Reshaping a helical minibinder against an MmcQ/YjbR family protein

The surface this binder covered was a patch of strands and flanking loops on an MmcQ/YjbR family DNA-binding protein from Fimbriimonas ginsengisoli. It mixed aromatic and aliphatic side chains with scattered charges.

Target sequence: MDSVNSHFPTIQAHCLSKPNAYEDYPWGDTVWKVKPKDKIFCFGGVDSDKITVKATQDEQAALTQLPGIVPAPYLARHGWISVDLAEPQNAEMALELIDRSYELVVSPPKKSKVHPQPS

Starting binder, 63 residues: SREELKEMIRAHLRSLKSGAGHTYVAMEIGRQEGDPEAFRFYRDLSNAFRASHTFWADVLARL

This is the structural model for those sequences.
Amino acid sequence: MDSVNSHFPTIQAHCLSKPNAYEDYPWGDTVWKVKPKDKIFCFGGVDSDKITVKATQDEQAALTQLPGIVPAPYLARHGWISVDLAEPQNAEMALELIDRSYELVVSPPKKSKVHPQPS
Amino acid sequence: SREELKEMIRAHLRSLKSGAGHTYVAMEIGRQEGDPEAFRFYRDLSNAFRASHTFWADVLARL
């Protein structure tokens, strides 16, 4: 049974308010990207109660202790989380989480290993 | 009935399209992160959704 995501218009408007942001619909799923490199900072369909956004690995570790926030499979090692908007506190945080994801995507921190590792 | 079968196939097509879209986006994130394991995993899954969608769309068109 399909459910209508009552948060989608708010999410959509917020994503599109970010500088250079635009919307795309690969096979009907909605994705928000930012130019010039066309990087994805948020995605979630109109029929989904969930959005997927990027956090740092430390932020992810803290956020995934909250109900309705889980690591995105295979993408978790890069800080991506799935956020269930059916949880009211997650819906309240959603805009800030999108802002954070946008910042990380537009200006990624320099990622380096803590210790150089021999092969 | 034939119309009931067509509606079942249409529902399945919507589900396959949704799966194709979600996994395609995840595949692109894998590329964006420079993660070939994530890219290949979601590429293969997205390809499977799209192939199944093509198959059932063709079946529907012949009914």

Every structure and every effect on binding described here was a computational prediction, not an experimental measurement.

At the start, the binder's first helix laid Val25 and Ile29 on a hydrophobic patch formed by the target's Val31, Ile40, Phe43, Leu75 and Trp80. Its second helix reached the target's loop residues Tyr74 and Trp27. Each round altered the working design, meaning the best so far.

Round 1 combined Phe41Val and Arg50Ile and was expected to leave affinity about the same. In the second helix, the short valine lost phenylalanine's contact with the target's Tyr74, though the binder's Tyr42 picked up that ring. Isoleucine leaned on the target's Trp27 as arginine had. Neither change was kept.

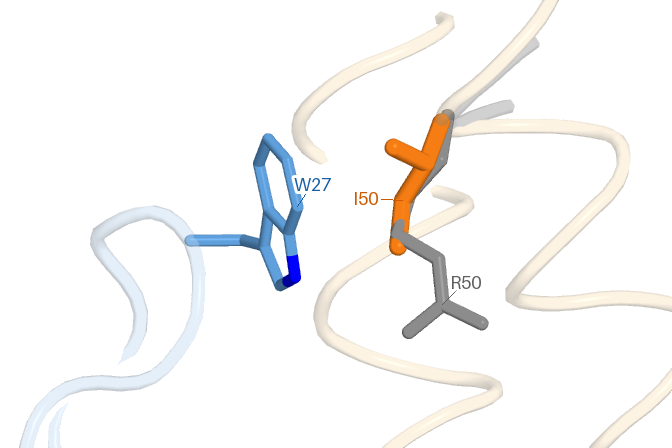
Arg50Ile beside the target's Trp27, with the old side chain gray, the new one orange and target residues blue. Throughout, dashed lines are the polar contacts of just the one model drawn; only those that persist from model to model count as bonds in the text.

In round 2, Glu37Asp with Tyr42Phe was computed to be neutral. The shorter aspartate gave up a salt bridge to the target's Arg77 and packing on Tyr74. Phenylalanine, lacking a hydroxyl, lost the hydrogen bond to the target's Pro73 backbone but rested against Tyr74 and Leu75. The working design stood.

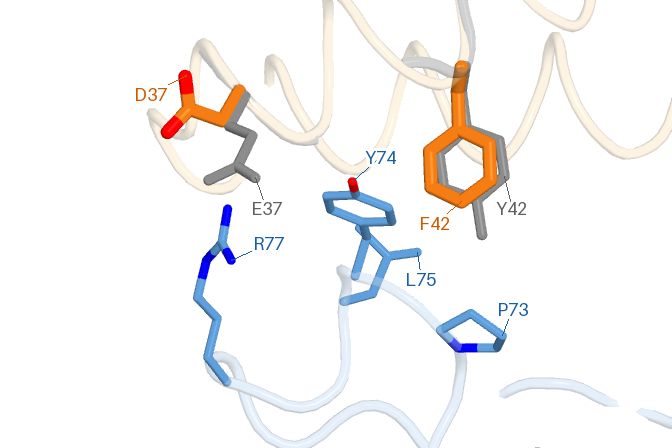
Tyr42Phe and Glu37Asp with the target's Pro73, Tyr74, Leu75 and Arg77.

Round 3 introduced Lys17Met, Val25His and Glu33Phe into the first helix. The result was expected to be a far weaker binder and was dropped. It could not be placed reliably, so only the old contacts offered clues. Lys17 had merely grazed the target's Trp27, but Val25 had sat on its Val31 and Phe43, and Glu33 had formed a salt bridge with its Lys54 and a hydrogen bond with Trp80. A polar ring on the hydrophobic patch, the lost charge, or both may have been responsible.

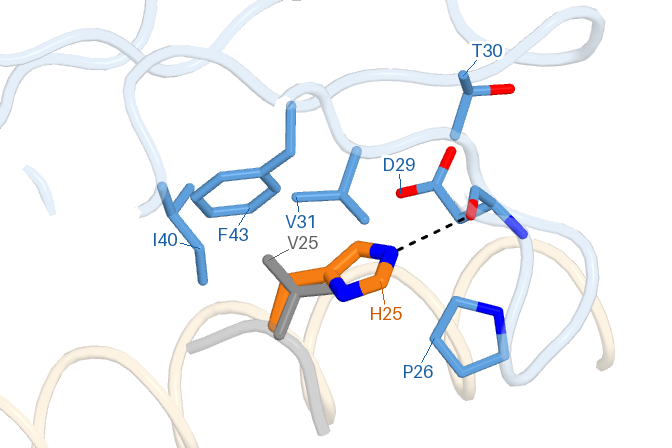
Val25His among the target's Pro26, Val31, Ile40 and Phe43.

Phe41Met, in round 4, made no appreciable difference to predicted affinity and was not retained. The flexible, nonpolar methionine lay against the target's Tyr74 just as the ring had.

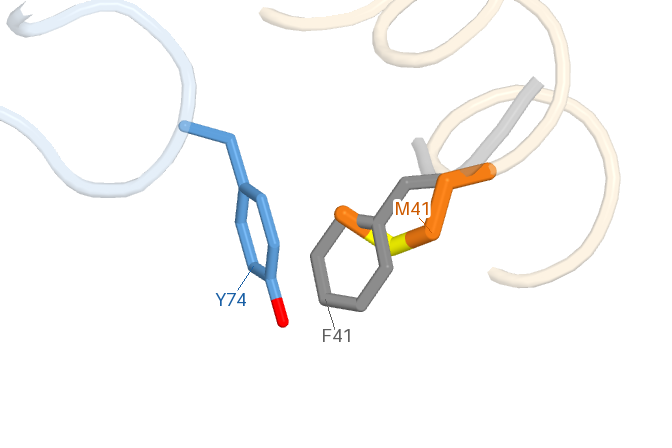
Phe41Met next to the target's Tyr74.

Round 5 brought Val25Ala, Glu33Gln and Tyr42Val, together computed to be unfavorable. Alanine still touched the target's Phe43 but not its Val31. Neutral glutamine lost the bonds to the target's Lys54 and Trp80, and valine traded its Pro73 and Leu75 for Tyr74. New contacts elsewhere evidently did not compensate, and the set was discarded with no single culprit identified.

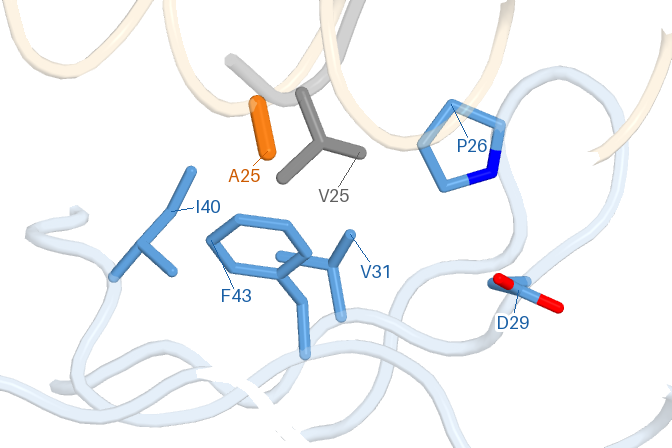
Val25Ala with the target's Val31, Ile40 and Phe43.

Round 6 tried His53Tyr, with essentially no effect on expected affinity. Neither ring at this second-helix position held a lasting contact with the target, and histidine stayed.

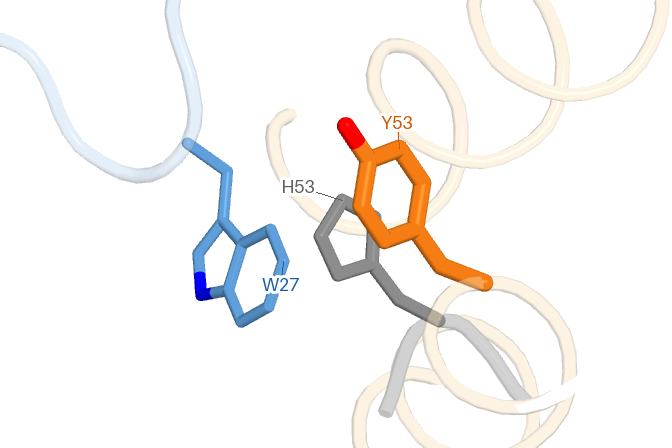
His53Tyr near the target's Trp27.

Glu28Lys followed in round 7 and was computed to be neutral. Both side chains only brushed the target's Ile40 from the first helix, which probably explained why reversing the charge mattered so little. It was not adopted.

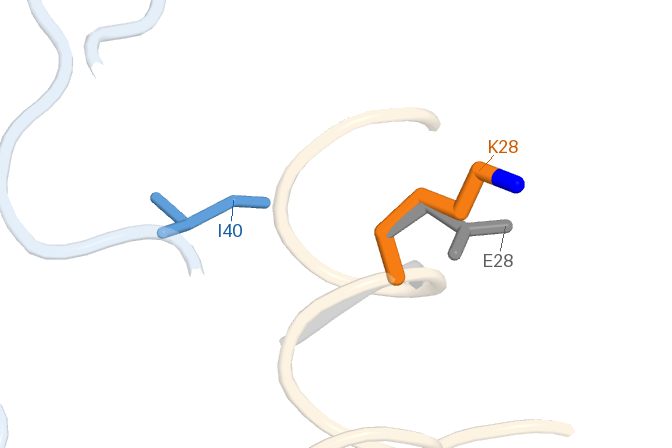
Glu28Lys beside the target's Ile40.

With Phe41Trp in round 8, predicted affinity held steady, so phenylalanine remained. The larger ring also lay on the target's Tyr74. After valine, methionine and tryptophan, this position appeared indifferent to the size of its nonpolar side chain.

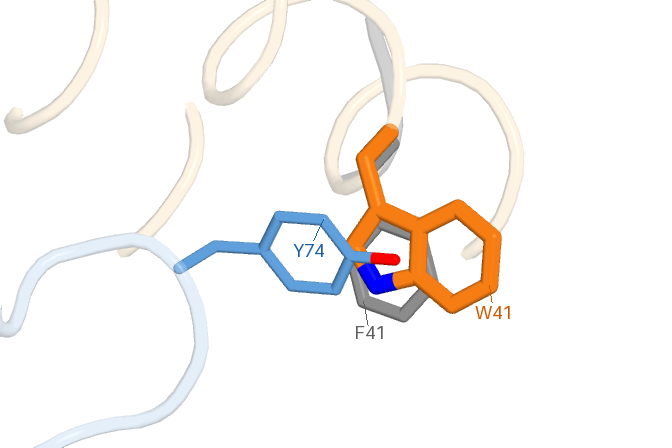
Phe41Trp against the target's Tyr74.

Round 9 paired Gly21Leu with Tyr42Phe and was expected to enhance affinity. In the first helix, glycine had only skimmed the target's Pro26, Trp27 and Asp29, whereas leucine packed against Asp29 and Phe43. The binder's Phe42 exchanged the target's Pro73 and Leu75 for Tyr74. The whole binder shifted, bringing its Thr23 onto the target's Tyr74 and moving its Val25 from the target's Val31 to Leu75. Since Tyr42Phe had belonged to a neutral pair earlier, leucine's added nonpolar surface was the likelier cause, though it was not tested alone. Both changes entered the working design.

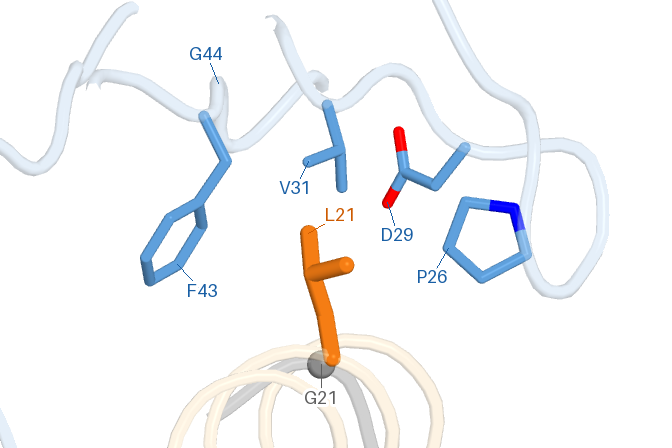
Gly21Leu with the target's Pro26, Asp29 and Phe43, the old binder overlaid on the new pose.

Thr23Ile, in round 10, was expected to reduce affinity. Threonine had nestled against the target's Tyr74, but isoleucine made no persistent contact. The binder moved, pulling its Leu21 off the target's Phe43 and its Val25 off Ile40 and Leu75. The bulkier side chain perhaps did not fit this arrangement, and threonine was retained.

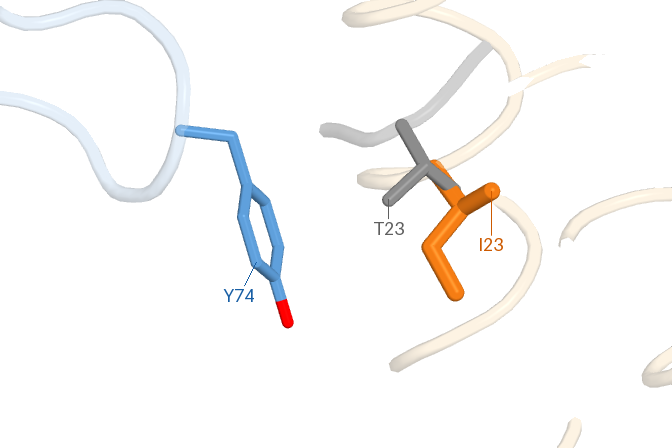
Thr23Ile near the target's Tyr74.

Round 11 made Leu21Gly, Glu37Ala and Ser52Ala, giving what was expected to be a weaker binder. Glycine surrendered leucine's packing on the target's Asp29 and Phe43, and the binder shifted, separating its Thr23 from the target's Tyr74. The two second-helix positions had little or no contact before or after, again pointing toward leucine by inference. All three changes were rejected.

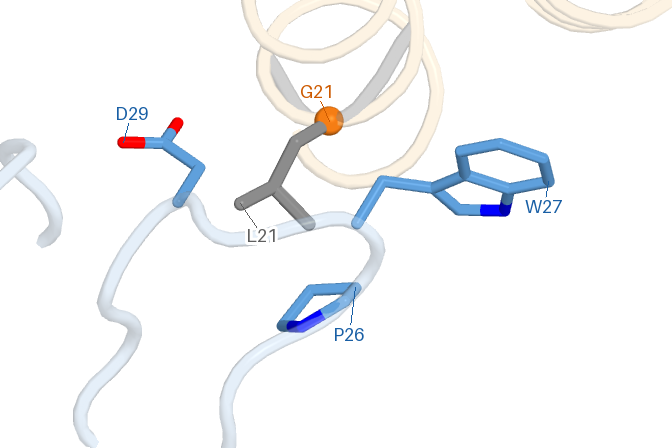
Leu21Gly with the target's Pro26, Trp27 and Asp29, the old binder superimposed on the new pose.

In round 12, Gly19Ser, His22Asn and Met27Lys were computed to be favorable. Histidine had packed on the target's Phe43 and Pro73. Asparagine, whose amide can donate to a backbone carbonyl, hydrogen-bonded to the Pro73 backbone and packed on Phe43 and Leu75. Serine just grazed the target's Tyr74, and binder position 27 stayed clear of the interface. Replacing glycine may also have steadied the first helix. The trio was carried forward, with credit unassigned.

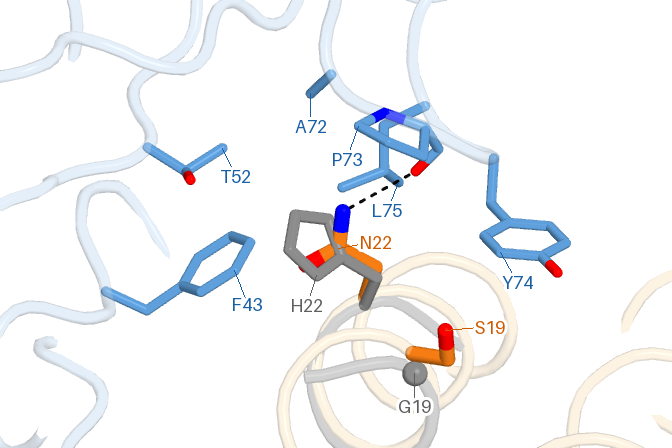
His22Asn and Gly19Ser with the target's Phe43, Pro73, Tyr74 and Leu75.

Round 13 made the single change Ser46Arg, which was expected to enhance affinity and joined the working design. Serine had made no stable contact from the second helix, and arginine only just reached the target's Pro26 and Trp27. The binder's Tyr24 gained a hydrogen bond to the target's Lys33, so the benefit may have been indirect.

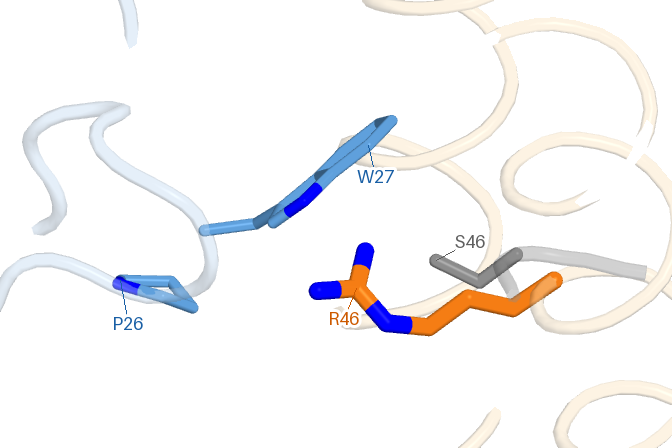
Ser46Arg near the target's Pro26 and Trp27.

Asn22His and Arg31Lys, in round 14, were computed to be unfavorable and were set aside. Histidine lay against the target's Phe43, Pro73 and Tyr74, losing asparagine's backbone hydrogen bond and Leu75 contact. Binder position 31 made no steady contact in either form.

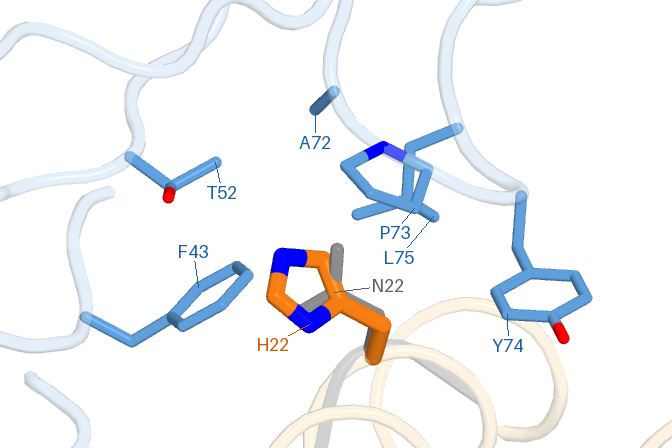
Asn22His with the target's Phe43, Pro73, Tyr74 and Leu75.

Round 15 paired Asn22His with Gly30Ala, and expected affinity was about unchanged. Histidine packed on the target's Phe43 and Pro73, again without the hydrogen bond, so that bond seemed dispensable. Alanine, like glycine, did not engage the target. Neither was kept.

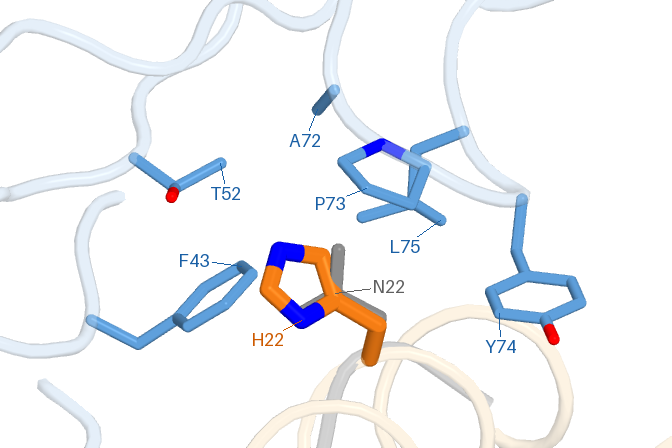
Asn22His beside the target's Phe43 and Pro73.

For round 16, Ser15Trp accompanied Asn22His, a pair computed to be neutral and not adopted. Histidine made the same exchange of hydrogen bond for packing, while tryptophan, despite its size, found no lasting partner on the target.

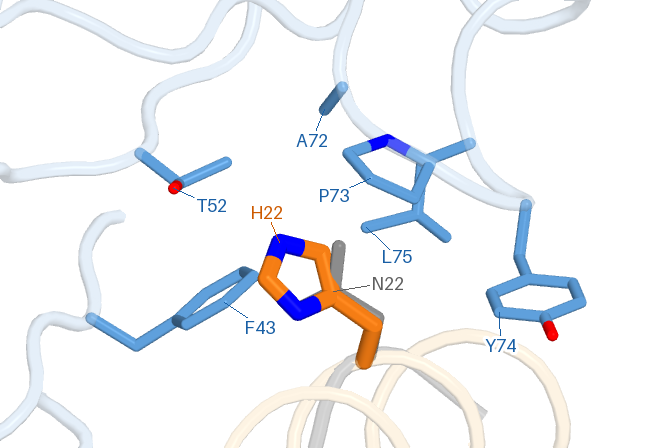
Asn22His and the target's Phe43, Pro73 and Leu75.

Round 17 combined Asn22His, Gly30Ala and Arg31Lys, leaving predicted affinity and the working design as they were. Histidine again rested on the target's Phe43 and Pro73, and the other two stayed off the interface. This set included both changes from round 14, so the contacts did not explain that earlier decline.

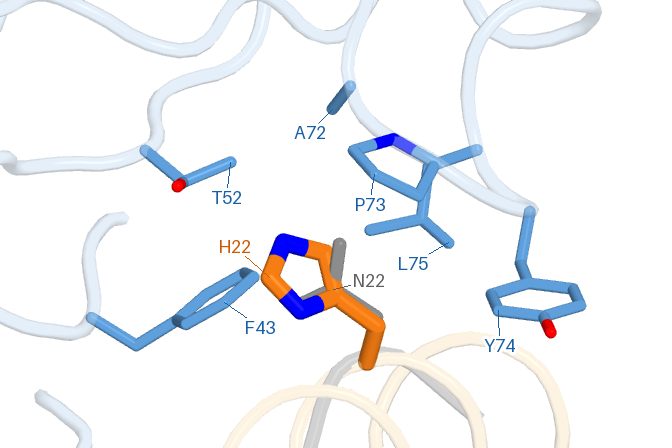
Asn22His among the target's Phe43, Pro73 and Tyr74.

The best design overall came from round 13 and carried Gly19Ser, Gly21Leu, His22Asn, Met27Lys, Tyr42Phe and Ser46Arg. It was expected to be a far stronger binder than the start, with a confidently modelled interface.

Final sequence: SREELKEMIRAHLRSLKSSALNTYVAKEIGRQEGDPEAFRFFRDLRNAFRASHTFWADVLARL

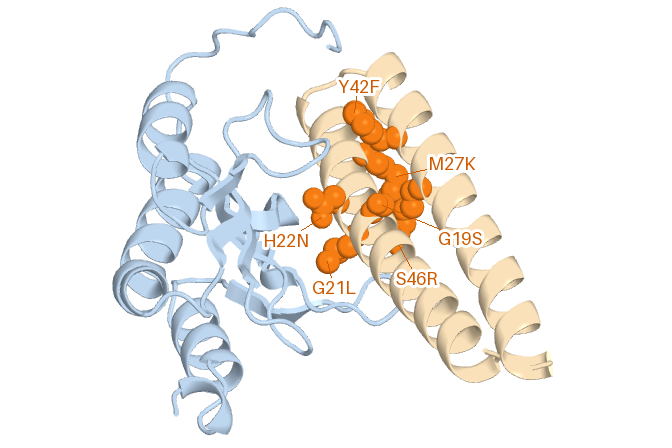
The final complex, with the target pale blue, the binder pale orange and side chains that differ from the start as orange spheres.

The predictions favored a first helix with nonpolar side chains at its center: Leu21 on the target's Phe43, Val25 on its Ile40, Phe43, Leu75 and Trp80, and Ile29 on its His78 and Trp80. Binder position 22 accepted asparagine or, usually, histidine. Polar links lined the edges, from the binder's Lys17 to the target's Asp29, Tyr24 to the target's Lys33, and Gln32 to the target's Lys37 and Asp38 backbone. The target's Tyr74 was met by the binder's small Thr23 and nonpolar Phe42, Leu45 and Phe49, and its Trp27 by the binder's Lys17, Ala20, Arg50 and His53. Arginine was favored over serine at binder position 46.

On the binder, the predictions argued against isoleucine at 23 and, less directly, against glycine at 21 or giving up Val25 and Glu33 together. Substitutions at 28, 41 and 53 offered no computed gain.